The target is the DUF4387 domain-containing protein from Hippea.

Target sequence: MRLKEAVKVLRSKNAGVWHITIDIVFKSEELYERAKLRLNRDFFKKLYKREDLMYFECDGINTLKVSFLRDASAGSLSDTDCLGANFYIPLLDVEI

Starting nanobody (VHH), numbered sequentially along the chain: DVQLVESGGGLVQPGGSLRLSCAASGRTVSDYAMGWFRQAPGKEREFVVAIFRSGSTIDAVSLEGRFTISRDNAKNTVYLQINSLRPEDTAVYYCASGGRPGSSSITRPRHIDYWGQGTLVTVSS

Here is the predicted structure of the unmutated complex.
Amino acid sequence: MRLKEAVKVLRSKNAGVWHITIDIVFKSEELYERAKLRLNRDFFKKLYKREDLMYFECDGINTLKVSFLRDASAGSLSDTDCLGANFYIPLLDVEI
Amino acid sequence: DVQLVESGGGLVQPGGSLRLSCAASGRTVSDYAMGWFRQAPGKEREFVVAIFRSGSTIDAVSLEGRFTISRDNAKNTVYLQINSLRPEDTAVYYCASGGRPGSSSITRPRHIDYWGQGTLVTVSS
């Protein structure tokens, strides 16, 4: 199944001026645990091409959290996504 | 003093089937996520299948649906049905119980609260 079908929240946002945070909240415990069979820190590091990517498994709330440094600061002239709201899009079609 | 005791392992022919049992004490199997892992010689312990409190199940994709978990609440027992056995399925199979509700993971070995002692399945080549 595609990741977008398993989550109730999949969003990205700015975390301060230099960081992006992605929240992946699953509809159920079994979907969260199913996703963890394919998703891990290395998966996200490769997807976002960030060696310094932070990855957290929040088991109590069926949530994966990812955070990394932006290429351009929020609101700068080179910034194509000033709210950080589109960084989740590569995750929509991921198979779990 | 939670105990998980596996049984039903043995020698089987390729293409055969086997059912393993995990009898639990000190914990009600319907109140926790329960699962099976296996460890082949020289390899790390790997996830096989799990059953959640809801009765929903997940399995490792690489196993192609040949492994099915079920439970019998009256016997406080979890089962692993293994079909179409192959020589690479030779391993020690471990029953596992997740931790506290809301803070446990059944798919990561380091987060497992209780393990059984394992039962050996050998598939002749």

All structures and binding outcomes described here are computed by a model, and none has been measured in an experiment.

The first mutant changes arginine 108 to glutamate in the binder's CDR3, and predicted binding is greatly reduced relative to the starting design, which remains the baseline. Arg108 forms a salt bridge with target Glu57, lies against Lys36 and hydrogen bonds to the backbone of Lys36 and Leu39. With glutamate, the model cannot place the binder reliably. The likely cause is that a carboxylate would repel Glu57 and has no hydrogens to offer backbone carbonyls.

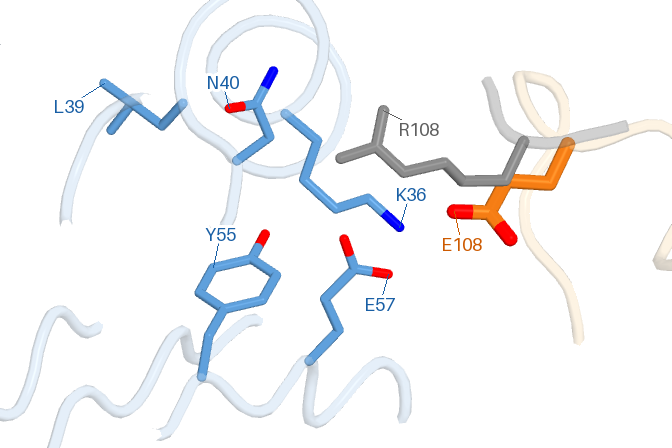
Arginine 108 to glutamate near target Lys36, Leu39 and Glu57, with the old side chain in gray, the new one in orange and target residues in blue. In every panel, a dashed line is a polar contact in that particular model; the discussion ignores those that don't recur across predictions.

Replacing serine 56 with threonine in CDR2 leaves predicted binding essentially unchanged. The serine touches target Glu30 and hydrogen bonds to it, whereas the threonine keeps the contact without the bond. That bond appears to contribute little, and the baseline keeps its serine.

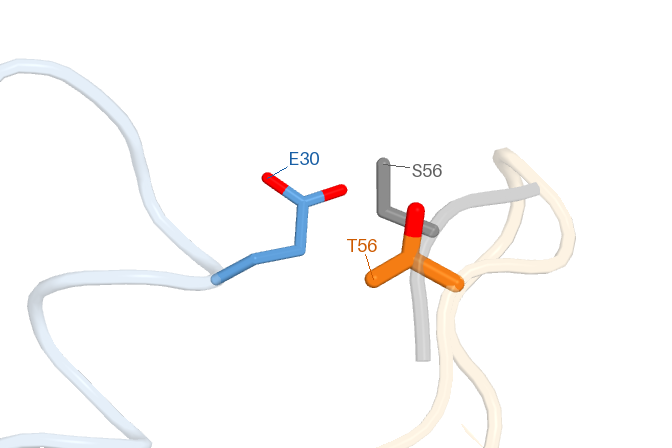
Serine 56 to threonine, beside target Glu30.

Changing serine 103 to alanine in CDR3 is computed to be neutral and is not carried forward. The serine has no consistent partner on the target, and the alanine only grazes target Asp59. Removing the hydroxyl therefore sacrifices no established interaction.

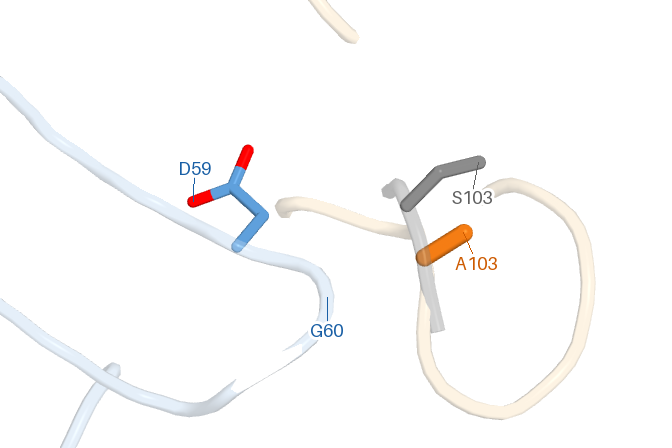
Serine 103 to alanine, with target Asp59 and Gly60.

At the same position, serine 103 to asparagine also makes no appreciable difference to predicted binding. The amide offers a longer reach for hydrogen bonding but, like the serine, finds no lasting partner. This position seems to tolerate small side chains whether polar or not, and the baseline stays as it is.

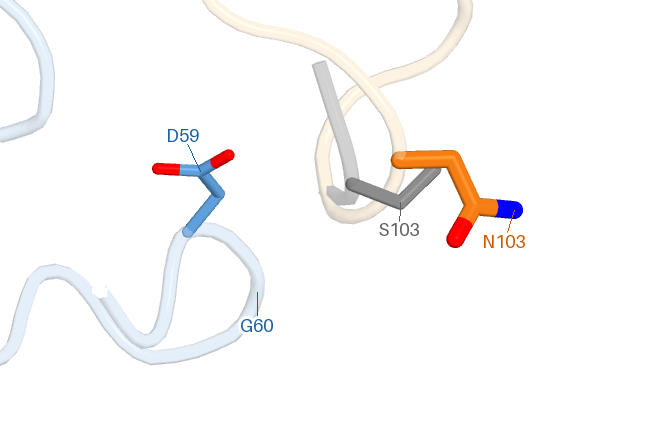
Serine 103 to asparagine, with target Asp59 and Gly60.

The mutant that converts glycine 98 to arginine in CDR3 is less likely to bind, by the model, and is set aside. The glycine makes no regular contact, while the arginine gains a salt bridge with target Glu29. Elsewhere, however, binder Thr107 loses its backbone hydrogen bond to target Glu33, and binder Arg108 loses both its contact with Lys36 and its bond to the Leu39 backbone. A large side chain in place of glycine may distort the loop at a cost that the new charge pair cannot repay.

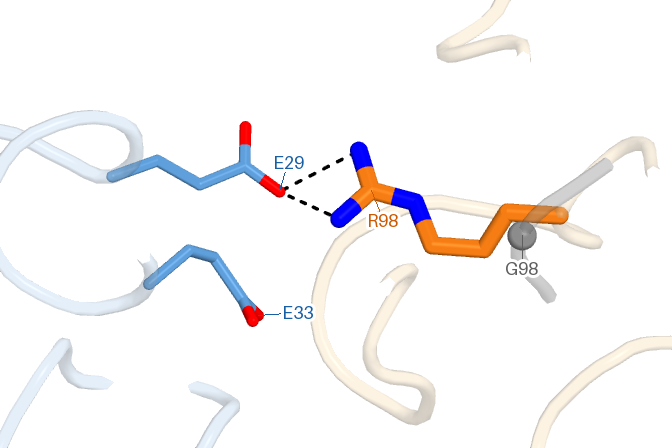
Glycine 98 to arginine, with target Glu29 and Glu33.

With serine 104 changed to threonine in CDR3, predicted binding is about the same, although the pose shifts. The serine only brushes target Glu33 and Asp59. The threonine hydrogen bonds to Glu29 and to the backbone of Glu29 and Glu30, and rests against Glu30. Binder Arg100 and Ser103 also engage Glu29, and the backbone of binder Thr57 bonds to target Arg34. In exchange, binder Phe52 and Ile58 draw away from Glu33, and Ser56 from Glu30. The gains and losses appear to cancel, and the replacement is not kept.

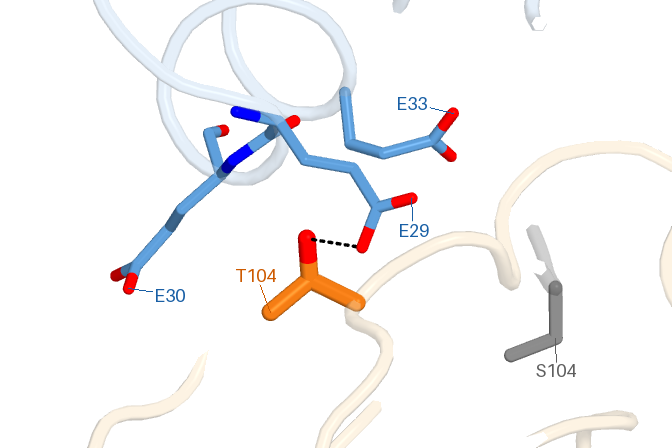
Serine 104 to threonine near target Glu29, Glu30 and Glu33, with the old binder superposed on the new pose.

Replacing isoleucine 58 with tyrosine in CDR2 is predicted to diminish binding, so the isoleucine stays. It lies across Glu33, Arg34 and Leu37 on a target helix. The tyrosine still touches Arg34 and Leu37 and adds a hydrogen bond to Arg34, but gives up Glu33. Binder Ser103 and Ser104 pick up bonds to Glu29, while Ser105 loses its bonds to Glu33 and Lys36 and Ser56 its contact with Glu30. The bulkier ring probably displaces the binder from a fit that suits a compact aliphatic residue.

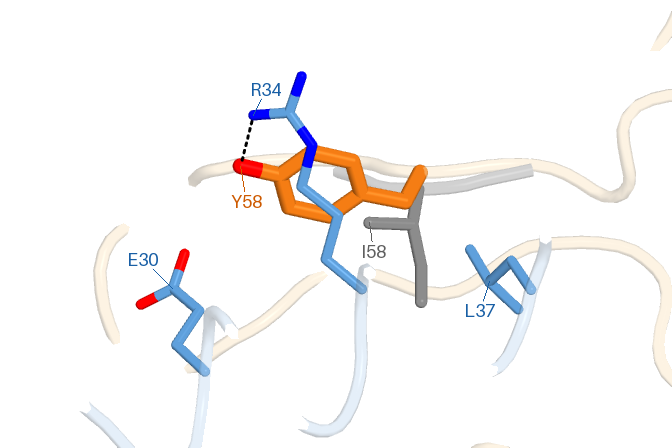
Isoleucine 58 to tyrosine near target Glu30, Arg34 and Leu37, with the old binder superposed on the new pose.

For arginine 108 to aspartate, the predicted effect is negative, and the baseline is retained. No dependable binding geometry emerges to replace the arginine's salt bridge with target Glu57 and its bonds to the target backbone. As with glutamate, an acid seems mismatched to a site that accepts hydrogen bonds and carries a negative charge.

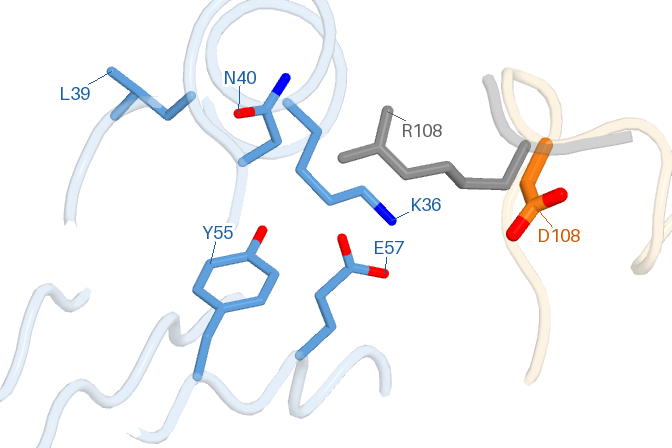
Arginine 108 to aspartate, with target Lys36, Leu39 and Glu57.

Changing serine 104 to glycine leaves predicted binding at about the baseline level, and the serine is kept. Its faint contacts with target Glu33 and Asp59 dwindle to a faint contact with Asp59 alone. Since neither removing this side chain nor enlarging it to threonine matters much, it appears to bear little of the load.

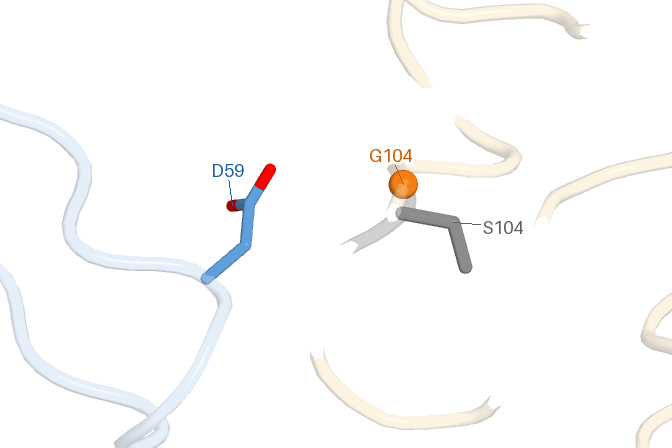
Serine 104 to glycine, beside target Asp59.

The replacement of phenylalanine 52 with histidine in CDR2 is computed to be unfavorable and is dropped. The phenyl ring rests on target Glu29, Glu30 and Glu33, whereas the histidine mutant has no well-defined position on the target. Glutamates have nonpolar stems as well as charged tips, and a smaller, more polar ring may cover those stems less well.

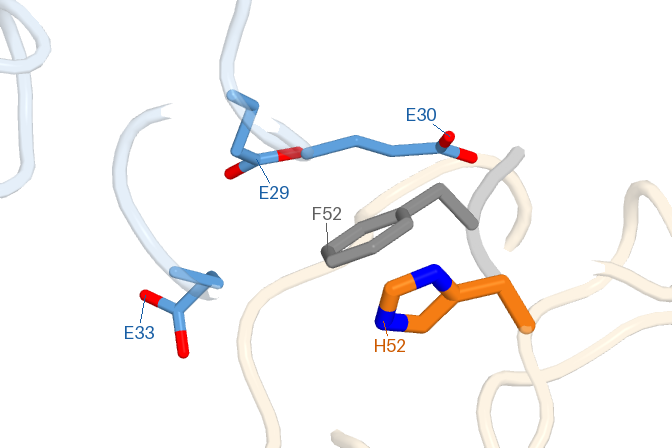
Phenylalanine 52 to histidine, with target Glu29, Glu30 and Glu33.

When arginine 53 is changed to lysine in CDR2, predicted binding is effectively unchanged. Neither residue engages the target consistently, and the positive charge is preserved. Binder Ser56 loses its packing against target Glu30 at no evident cost. The baseline keeps the arginine.

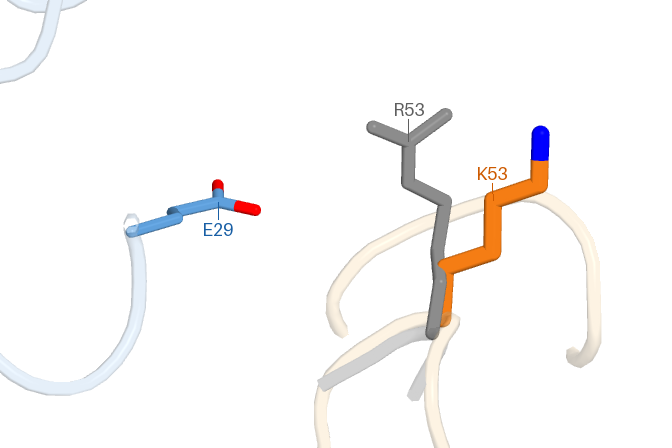
Arginine 53 to lysine, with target Glu29.

Converting threonine 107 to histidine in CDR3 reduces predicted binding, and the replacement is discarded. The threonine hydrogen bonds to target Glu33 through both its backbone and its hydroxyl, and it nestles against Glu33 and Leu37. With histidine, the arrangement of the complex becomes uncertain. A small side chain that is partly polar and partly nonpolar seems well matched here, and an imidazole may be too large to reproduce the fit.

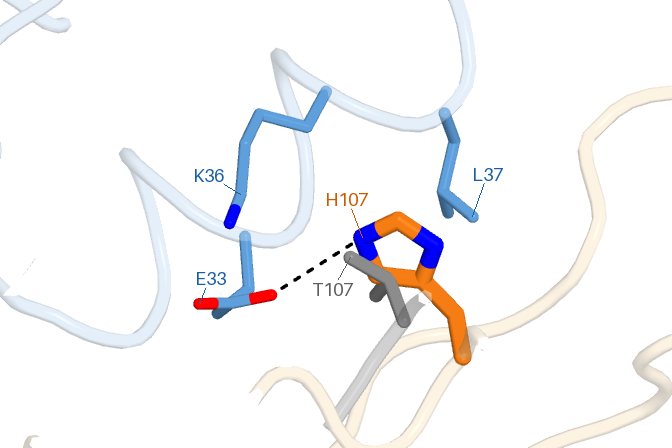
Threonine 107 to histidine, with target Glu33, Lys36 and Leu37.

The mutant with serine 54 changed to isoleucine in CDR2 is about as likely to bind as the baseline, by the model. The serine lies just within reach of target Glu30, and the isoleucine settles against nothing on the target. Added hydrophobic bulk apparently has no surface to cover here, and it is not adopted.

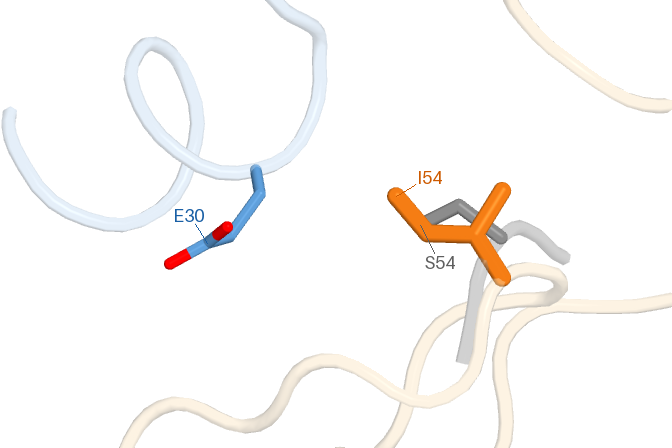
Serine 54 to isoleucine, beside target Glu30.

Replacing phenylalanine 52 with lysine is predicted to diminish binding sharply, and the baseline stands. The ring's contacts with target Glu29, Glu30 and Glu33 give way to a complex that the model cannot resolve with any assurance. A positive charge might seem a natural partner for these acids, but this result and the histidine mutant suggest that the broad nonpolar face of the ring matters more.

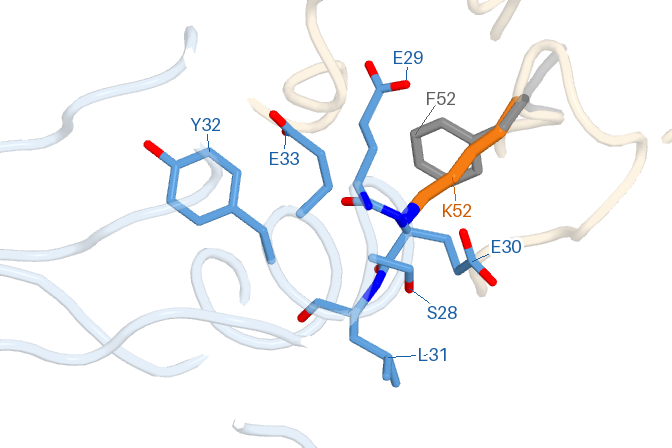
Phenylalanine 52 to lysine near target Glu29, Glu30 and Glu33, with the mutant superposed on the earlier design's pose.

Changing serine 105 to asparagine in CDR3 improves predicted binding, and this mutant becomes the baseline. The serine hydrogen bonds to target Glu33 and Lys36. The asparagine instead bonds to Glu29 and Glu33 and lies against both. Binder Ser104 now contacts Glu29 and bonds to it through the backbone, and the backbone of binder Thr57 bonds to target Arg34. Binder Ser56 and Ile106 lose their packing against Glu30 and Glu33, respectively, and Arg108 loses its bond to the Leu39 backbone. The longer amide plausibly helps by spanning glutamates a helical turn apart while preserving the hold on Glu33.

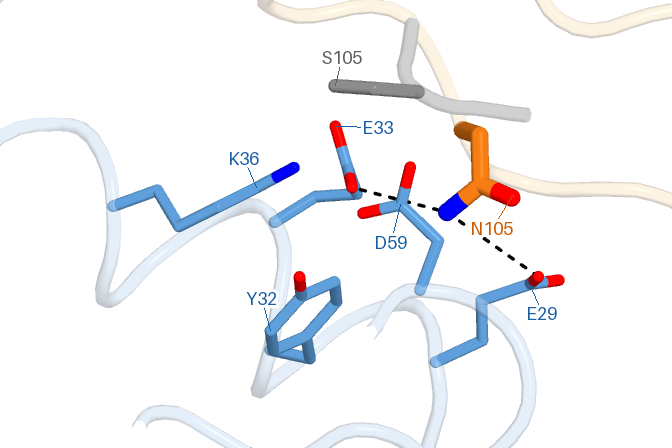
Serine 105 to asparagine, with target Glu29, Glu33 and Lys36.

On the baseline carrying Asn105, arginine 108 to lysine is computed to be unfavorable and is not retained. The arginine still pairs with target Glu57 and bonds to the backbone of Lys36, lying against that residue despite their like charges. The lysine barely reaches either. Together with the acidic replacements, this suggests that positive charge alone is insufficient and that the site needs the length and spread of hydrogen bond donors that arginine provides.

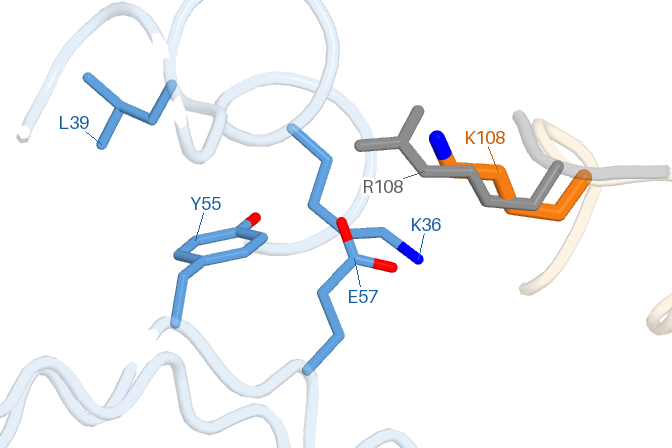
Arginine 108 to lysine, with target Lys36, Leu39, Tyr55 and Glu57.

Replacing phenylalanine 52 with tyrosine has a strongly negative predicted effect, so the phenylalanine remains. In this baseline the ring contacts target Glu30 and Glu33, but the tyrosine keeps only Glu30. The rest of CDR2 also loosens: Ser54 loses a hydrogen bond to Glu30, Thr57 its backbone bond to Arg34, and Ile58 its contact with Glu33. There may be no room for the added hydroxyl. All the replacements tried here add polarity, consistent with a preference for a plain hydrophobic ring.

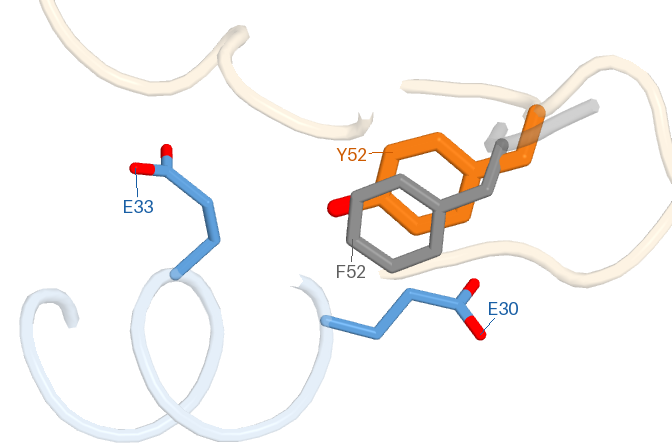
Phenylalanine 52 to tyrosine, with target Glu30 and Glu33.

Changing histidine 111 to asparagine in CDR3 is predicted to boost binding, and the replacement joins Asn105 in the baseline. Both the histidine and the asparagine hydrogen bond to target Asp59, so the contacts do not explain the gain. The smaller amide may make the same bond with less crowding, but that is conjecture.

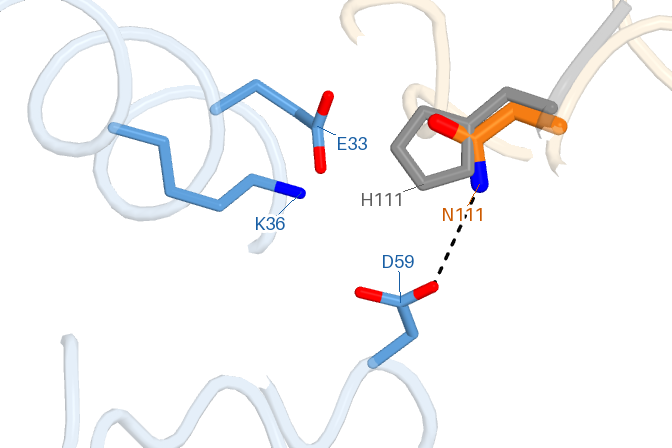
Histidine 111 to asparagine, with target Glu33, Lys36 and Asp59.

The best design overall combines serine 105 to asparagine with histidine 111 to asparagine. Its predicted binding is greatly improved over the starting design, although the modelled interface is only moderately confident.

Final sequence: DVQLVESGGGLVQPGGSLRLSCAASGRTVSDYAMGWFRQAPGKEREFVVAIFRSGSTIDAVSLEGRFTISRDNAKNTVYLQINSLRPEDTAVYYCASGGRPGSSNITRPRNIDYWGQGTLVTVSS

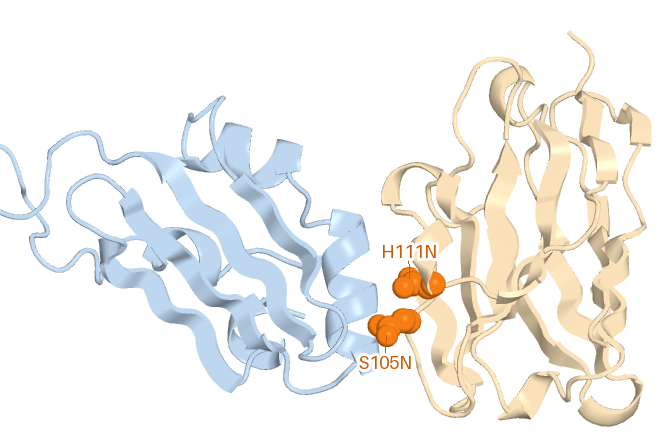
The whole final complex, with the target in pale blue, the binder in pale orange and the side chains that differ from the start as orange spheres.

The predictions favor a binder that covers the target's helical surface from Glu29 to Arg38, centered on Glu33, and reaches across to Glu57 and Asp59. In CDR2, they favor a nonpolar phenyl ring at position 52 against Glu30 and Glu33, and a compact aliphatic residue at 58 against Glu33, Arg34 and Leu37. Framework Phe47 and Val61 extend the contact over Leu37 and Arg38, though neither is tested by replacement.

In CDR3, the model prefers small, neutral hydrogen bond donors facing the target's acids: asparagine at 105 and threonine at 107 for Glu33, and asparagine at 111 for Asp59. Position 108 calls for arginine, which reaches both target Glu57 and the Lys36 backbone. Binder Arg110, also untested, pairs with Glu57 and Asp59. Binder positions 53, 54, 56, 103 and 104 tolerate the replacements tried on the starting design, although some of them form bonds in the final complex.

The predictions argue against acids or lysine at 108, polar or charged groups at 52, bulky rings at 58 or 107, and arginine in place of Gly98. Acidic as this surface is, an added positive charge or hydrogen bond is not expected to help when it disturbs the fit around Glu33.